Side-chain chemistry of a minibinder against a DUF1440 protein

A helical surface that mixes greasy side chains with polar and charged ones poses a chemical problem: a binder must fit against it while compensating for the water it strips from polar groups. Here that surface belongs to a DUF1440 domain-containing protein from Pseudonocardiaceae, and its partner is a 66-residue minibinder. All structures and outcomes described are computed predictions, with no affinity measurements behind them.

The target sequence, possibly one domain of the protein, is: MVLQRIASEVGKGVFAGIGGTVAMTASSTAEMKLRGGKSSTTPAEALCTLLGVETLGETEKNRLTNLVHWSYGTGLGALRGLIAAGGIRGVKAAALFFGLVWGGEQLGLPALKVSPPITEWTGEMIASDVAHHLVYALGTTVGYELIQRG

The starting binder is: PKELVKKFFKKRAEEFEATEKDLKKIIKKYKDGDSPKDKKIVKVATILLAMAKVDKQQVKEVLKAL

Computed backbone of the complex, before any changes:
Amino acid sequence: MVLQRIASEVGKGVFAGIGGTVAMTASSTAEMKLRGGKSSTTPAEALCTLLGVETLGETEKNRLTNLVHWSYGTGLGALRGLIAAGGIRGVKAAALFFGLVWGGEQLGLPALKVSPPITEWTGEMIASDVAHHLVYALGTTVGYELIQRG
Amino acid sequence: PKELVKKFFKKRAEEFEATEKDLKKIIKKYKDGDSPKDKKIVKVATILLAMAKVDKQQVKEVLKAL
């Protein structure tokens, strides 16, 4: 019974992560269009660093970034499902999820040498990164609530 | 707005399909290499190919629901 409930919540969480991933893609794309910047390849670079593979060209890196971004965003939805299995919902769940995801990235990405530590960031970089991850966490939570109601 | 969402997910499916093709070419190119680098490339590309297949299936399931 407990394993079945955890599996059910994790499954709902993974599909809810689609909602968060789409939301964050939209907010990141909007920022790029307004500011003229480039999308990040950090998830792809983290994977390449972990496995030591540097053979990809720019087109393949961009496709890989999209793949890893999608896999990462939807996969982290499993964590949102675990939070729901613990009985936490609504805004509290979104806040906890954001803290775990964003906080984990601040430790993990510098450790993989694909991002400078947050101490080297400008305030603008921090604000932008926090905003997009909040969009992701809220989008995942909204996605979870929609699945739960349906 | 529903047609825009469908277009978005159809594009995602096409992108994952293209990624599968890229990764299959990489695996084929390096599968017979003996160097540790070649073996690592094949290993990583195989993992990424599995991820692309899963992500493509997720998108197809969403499209069925739309």

On the binder's first helix, Phe8, Phe9 and Phe16 cover target Ile18, Val22, Leu67 and Trp70, while Asp22 pairs with target Arg63. The second helix runs from target Leu51 and Val53 past Leu67 to Trp70 and Ser71. Each trial mutates the reference, meaning the best binder so far, and is judged against it.

Trial 1 combines E15A, Y30A, K40N and A52T. Binder Glu15 grazes target Arg63 and Asn66, Tyr30 has no stable partner, Lys40 brushes target Leu51, and Ala52 rests on target Leu67. Predicted affinity decreases. The first three positions now make no lasting contact, Thr52 only skims Leu67, and binder Gln58 loses its hydrogen bond to target Trp70. Branched threonine may fit poorly, though its effect is not isolated.

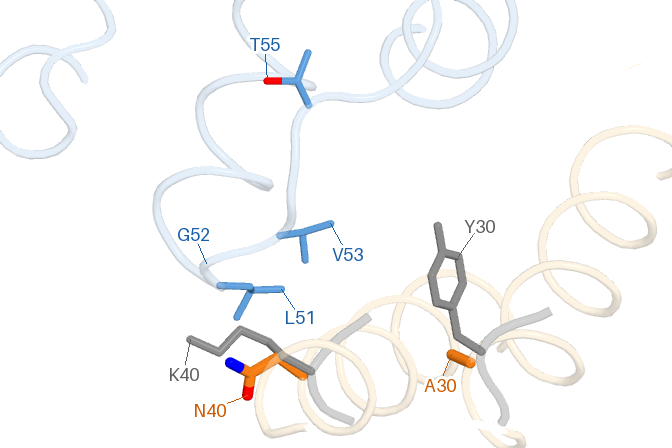
K40N and Y30A are shown with target Leu51, Gly52, Val53 and Thr55, with old side chains gray, new ones orange and target residues blue. Only one of the repeated predictions is pictured each time, with dashes for its possible hydrogen bonds; the text follows the consensus of the predictions, so the two can differ.

Trial 2 makes F16L, D55V and E61I. Binder Phe16 lies against target Leu67 and Trp70, Asp55 contacts target Trp70 and hydrogen-bonds to Ser71, and Glu61 grazes target Phe15. The set is expected to reduce affinity. Ile61 settles onto Phe15, but Leu16 only brushes Leu67, Val55 meets only Ser71, and the hydrogen bonds from binder positions 55 and 58 disappear. Uncovering Trp70 plausibly outweighs the gain.

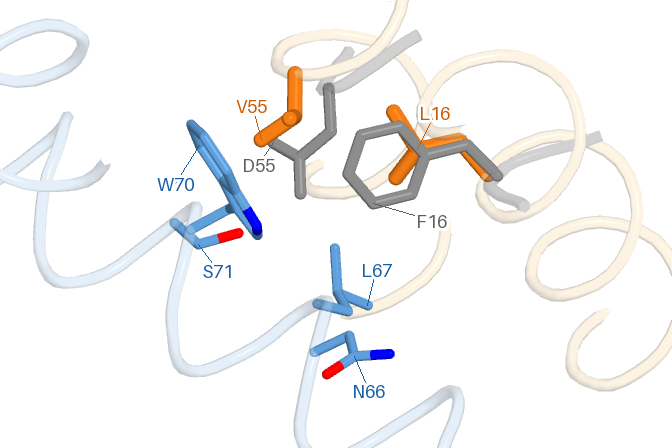
D55V and F16L appear with target Asn66, Leu67, Trp70 and Ser71.

Trial 3 introduces F8L, F9Y, E15A and K40L. Binder Phe8 sits on target Val22 and Phe9 on target Ile18 and Trp70, whereas Glu15 and Lys40 make marginal contacts. Predicted affinity falls sharply, and the binder can no longer be placed reliably. Altering neighbouring rings may disrupt the first helix's packing, but no dependable contacts remain to test that idea.

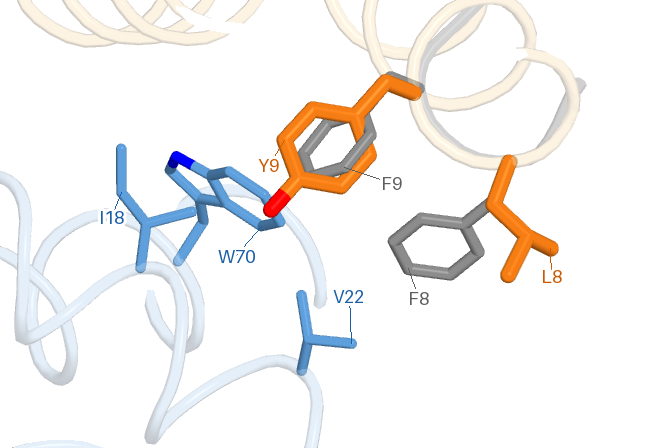
F9Y and F8L appear with target Ile18, Val22 and Trp70.

Trial 4 brings together F8V, D55T and Q58W. Binder Phe8 covers target Val22, while Asp55 and Gln58 hydrogen-bond to target Ser71 and Trp70, respectively. These mutations are expected to hurt greatly. The bound arrangement becomes uncertain, leaving the cause open, although valine and threonine are both β-branched and generally suit helices poorly.

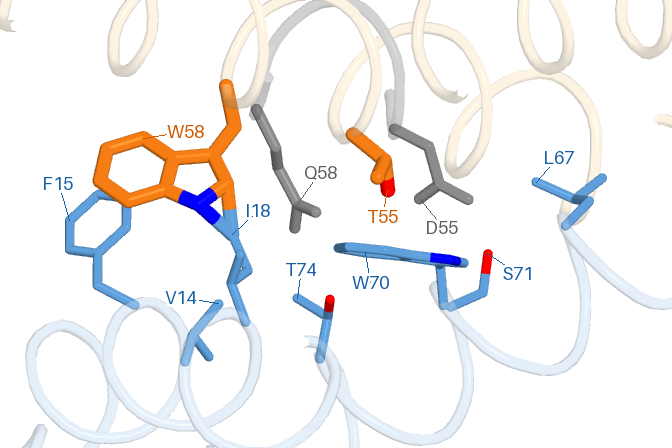
D55T and Q58W are drawn with target Val14, Phe15, Ile18, Leu67, Trp70, Ser71 and Thr74.

Trial 5 tests A52W alone, replacing a second-helix methyl group that rests on target Leu67. A large decrease in predicted affinity follows, with no trustworthy model of the complex. The helices probably approach too closely here to admit an indole ring.

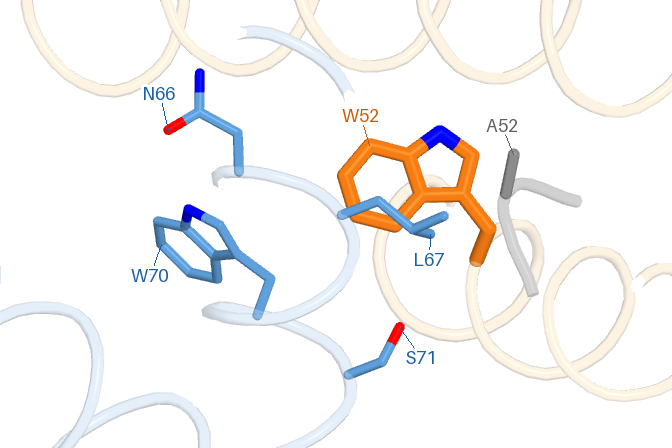
A52W appears with target Asn66, Leu67, Trp70 and Ser71.

Trial 6 makes F9L, R12Q and D55L. Binder Phe9 covers target Ile18 and Trp70, Arg12 skims target Asn66 and Trp70, and Asp55 lies against target Trp70 while hydrogen-bonding to Ser71. Predicted affinity increases, and all three mutations enter the reference. Leu9 makes only light contact, but Gln12 lies against Trp70 and hydrogen-bonds to both it and Asn66, while Leu55 spans target Trp70, Ser71 and Thr74. Binder Phe8 gains target Thr25 and Trp70; binder Gln58 and Val59 leave Trp70, the former for target Phe15. Leucine may avoid the cost of burying a charge while reaching farther than valine or threonine, though the new hydrogen bonds could matter as much.

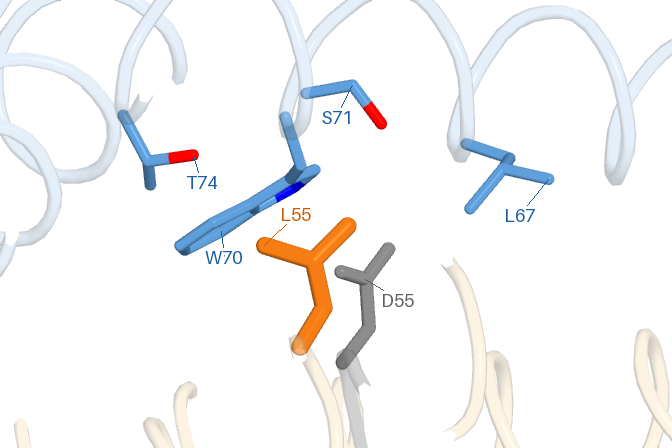
D55L appears with target Leu67, Trp70, Ser71 and Thr74.

Trial 7 applies Q58L to the second-helix glutamine now lying on target Phe15. The mutation is expected to enhance affinity and is carried forward. Leu58 keeps Phe15 and adds target Ile18, suggesting that this nonpolar patch prefers a medium-sized hydrocarbon to an amide.

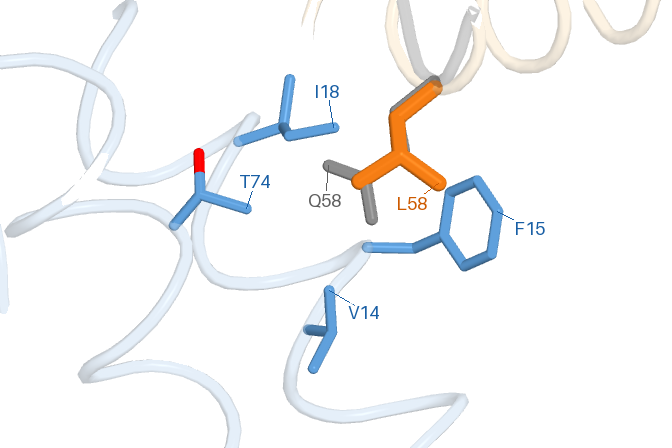
Q58L is drawn with target Val14, Phe15, Ile18 and Thr74.

Trial 8 makes K2R at the start of the first helix, where lysine has no lasting target contact. Predicted affinity is essentially unchanged, and the reference stands. Arginine keeps the charge and likewise finds no partner; a new contact between binder Lys37 and target Gly52 brings no evident benefit.

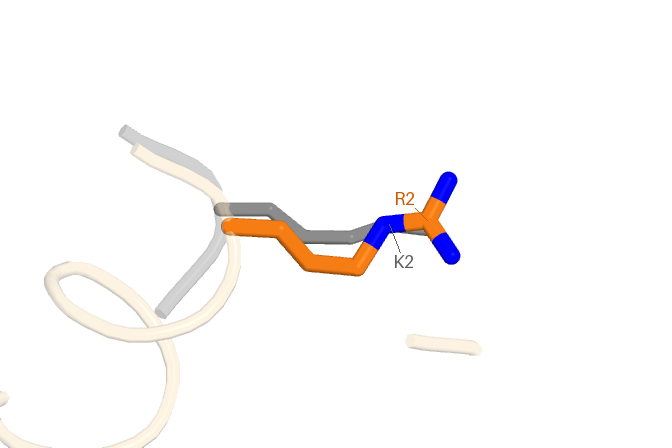
K2R is shown with no target residue near enough to draw.

Trial 9 combines F8L, A18E, L48A and L58F. Binder Phe8 covers target Val22, Thr25 and Trp70, and Ala18 meets target Arg63. On the second helix, Leu48 touches target Leu47 and Leu67, and Leu58 target Phe15 and Ile18. The combination is expected to hurt. Leu8 gives up Thr25, Glu18 forms no stable pair with Arg63, and Ala48 scarcely reaches Leu67. Phe58 trades Ile18 for target Val14 and Thr74. Binder Thr19 and Ala52 also lose Leu67, so thinner packing there is a plausible cause.

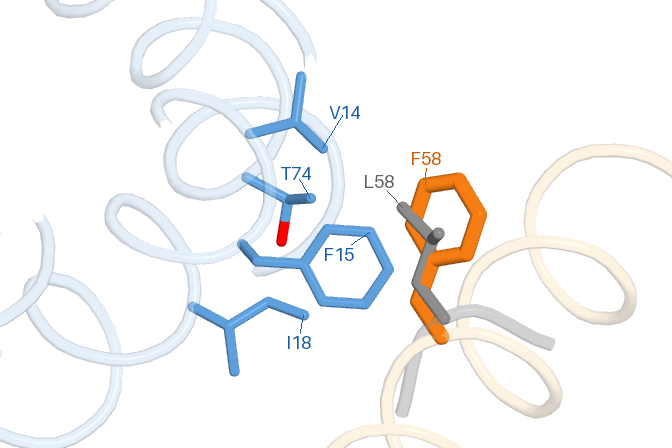
L58F appears with target Val14, Phe15, Ile18 and Thr74.

Trial 10 introduces P1G, K2R, V5L and V54T, all at positions without a stable target partner. Predicted affinity rises, and the reference takes all four. Only Leu5 gains a contact, reaching from the first helix to target Val22. Its extra length may extend the hydrophobic interface, but contributions from the other mutations cannot be excluded.

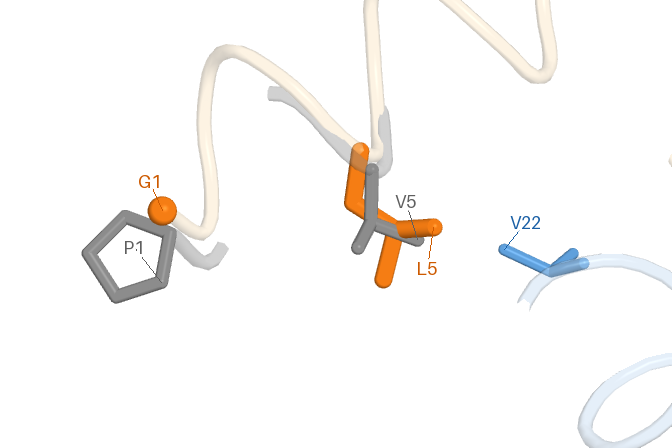
V5L and P1G are drawn with target Val22.

Trial 11 tests D22E. Binder Asp22 forms a salt bridge with target Arg63 while lying against the like-charged target Glu60. Lengthening it is expected to reduce affinity. Glu22 retains the bridge and leans on Arg63 instead of Glu60, but binder Ala52 loses target Leu67. The extra methylene may shift the binder enough to loosen packing elsewhere.

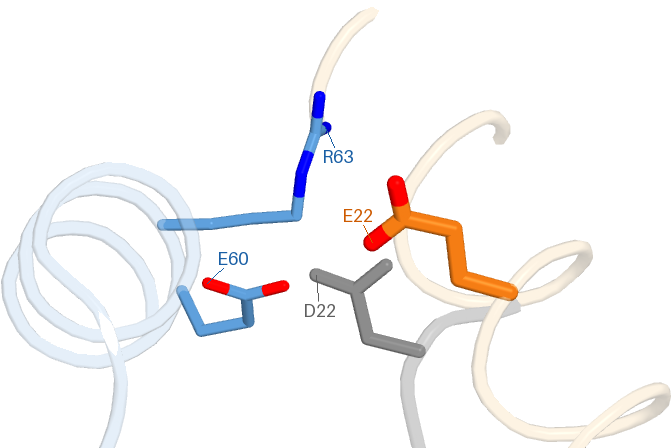
D22E appears with target Glu60 and Arg63.

Trial 12 makes V62E late in the second helix, where valine sits against target Phe15 and Ile18. Predicted affinity drops. Glu62 loses Ile18 and only grazes Phe15, probably because a carboxylate is better accommodated in water than on this nonpolar patch.

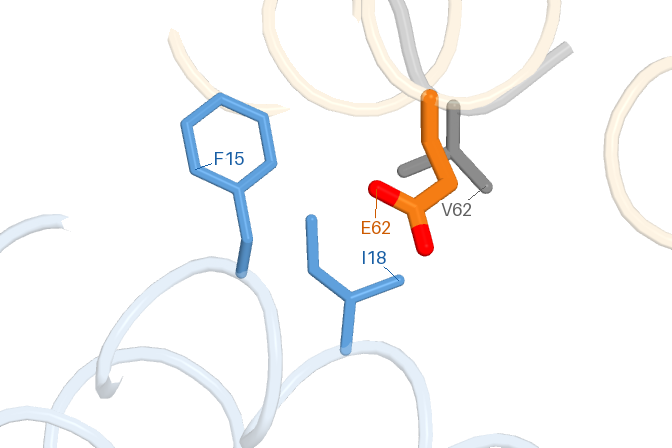
V62E appears with target Phe15 and Ile18.

Trial 13 adds aromatic rings through L9Y, L23F and E61Y. Binder Leu9 brushes target Val22 and Trp70, Leu23 skims target Leu64 and Leu67, and Glu61 rests on target Phe15. Together they are expected to reduce affinity. Tyr9 engages target Ile18, Val22 and Trp70, Phe23 meets Leu64, and Tyr61 keeps Phe15. However, binder Leu5 loses Val22 and binder Ala52 loses Leu67, suggesting that added bulk displaces existing contacts.

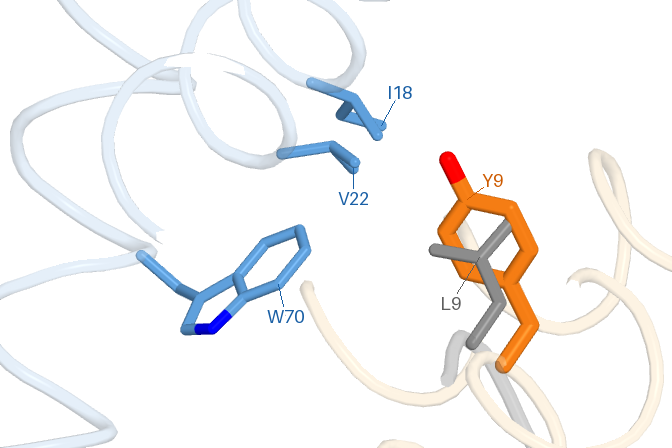
L9Y is drawn with target Ile18, Val22 and Trp70.

Trial 14 applies K40R to a second-helix lysine that just reaches target Leu50. Predicted affinity stays about level, so the reference keeps lysine. Arg40 hydrogen-bonds to the Leu50 backbone, but at the interface rim this may merely replace a bond to water.

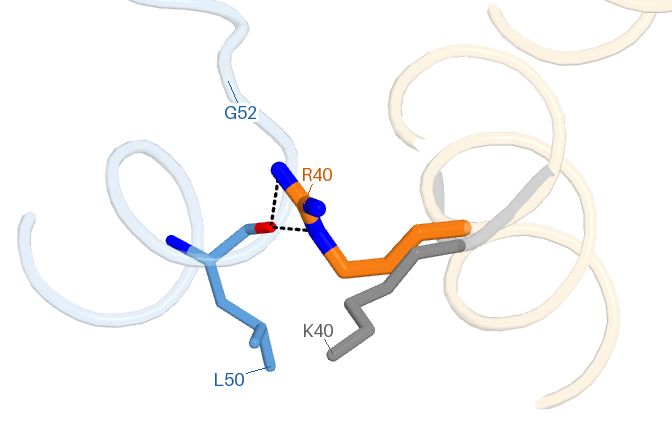
K40R appears with target Leu50 and Gly52.

Trial 15 makes I41V, shortening a second-helix residue in light contact with target Leu51. It is expected neither to help nor to hurt, and is not retained. Binder Val41 and Tyr30 both come to lie on target Val53, suggesting that this edge tolerates alternative packing.

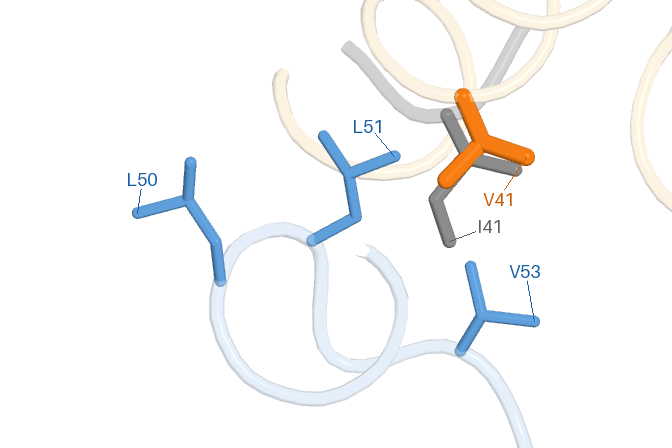
I41V appears with target Leu50, Leu51 and Val53.

Trial 16 combines F16L, M51I, A52E and L58Y. Binder Phe16 covers target Trp70, Met51 grazes target Leu67 and Ser71, Ala52 meets target Leu67, and Leu58 touches target Phe15 and Ile18. Predicted affinity decreases steeply. Leu16 loses Trp70, Ile51 only brushes Ser71, and Tyr58 exchanges Ile18 for target Val14. Glu52 stays against Leu67, while binder Leu48 and Leu55 lose Leu67 and Ser71, respectively. A larger, charged residue in a tight nonpolar space may compound the loss of the Phe16 ring.

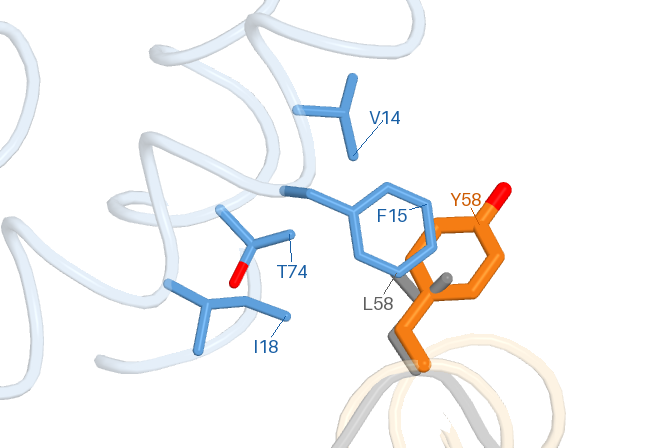
L58Y is drawn with target Val14, Phe15, Ile18 and Thr74.

Trial 17 introduces K10R, E17Q and L58R. Binder Lys10 and Glu17 have no persistent target contact, whereas Leu58 spans target Phe15 and Ile18. The set is expected to hurt. Arg10 and Gln17 remain unengaged, Arg58 retains only Phe15, and binder Lys40 gains target Leu51. Charge on the nonpolar patch is the likeliest explanation, though it is not tested alone.

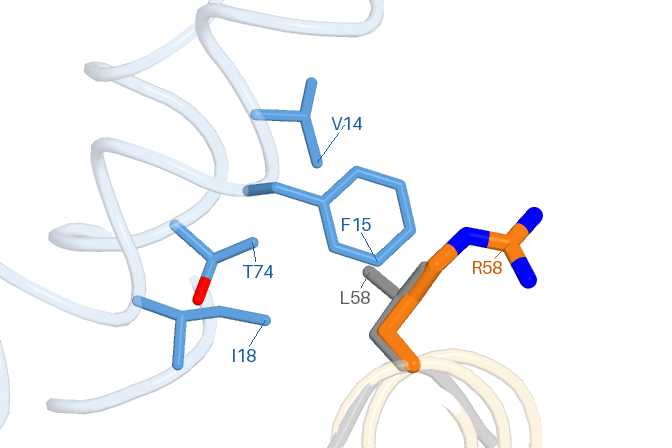
L58R appears with target Val14, Phe15, Ile18 and Thr74.

Trial 18 makes L9F, D22Y and V59D. Binder Leu9 skims target Val22 and Trp70, Asp22 pairs with target Arg63, and Val59 brushes target Ile18. Predicted affinity declines. Phe9 reaches Ile18, but Tyr22 lies on target Glu60 without the salt bridge, and Asp59 finds no partner. Binder Leu5 and Phe8 both leave Val22, so lost charge pairing and lost packing may each contribute.

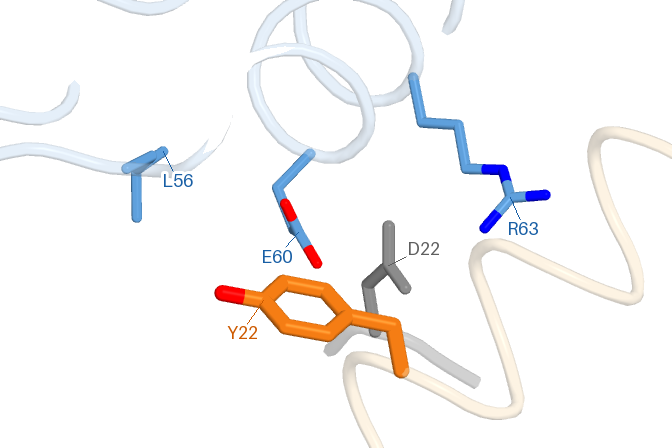
D22Y appears with target Leu56, Glu60 and Arg63.

The best design is the reference established in trial 10, with far higher predicted affinity than the start and a confidently modelled interface. It carries P1G, K2R, V5L, F9L, R12Q, V54T, D55L and Q58L.

Its sequence is: GRELLKKFLKKQAEEFEATEKDLKKIIKKYKDGDSPKDKKIVKVATILLAMAKTLKQLVKEVLKAL

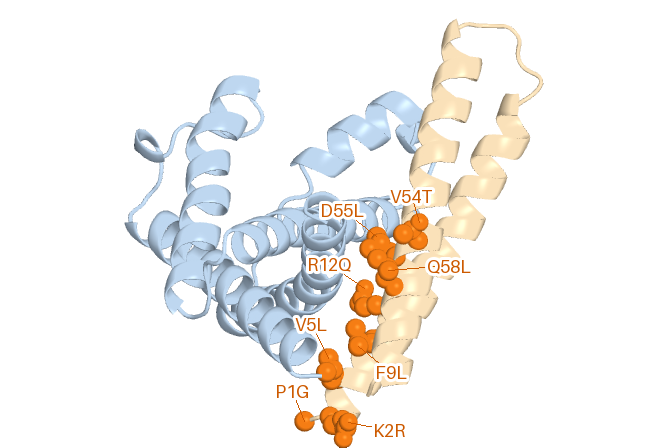
The whole final complex shows the target in pale blue and the binder in pale orange, with side chains that differ from the start as orange spheres.

The predictions favor a largely hydrophobic binder face with a few well-placed polar groups. Target Trp70 is surrounded by binder Phe8, Phe16, Leu55 and the hydrogen-bonding Gln12, while binder Leu5 joins Phe8 on target Val22; these preferences rest on combined mutations. Single mutations give firmer support for aliphatic Leu58 and Val62 against target Phe15 and Ile18, small Ala52 against target Leu67, and short, acidic Asp22 opposite target Arg63. Binder Thr19 and Leu48 complete the packing around Leu67.

The predictions disfavor bulk at binder position 52 and charge at 62, and probably charge at 58 and smaller replacements for Phe8, Phe16 or Leu48. Extra contacts around binder positions 40 and 41 bring little, and added aromatic rings show no benefit in the combinations tried. Above all, they favor side chains that fit their own patch while leaving the packing on target Leu67 and Trp70 intact.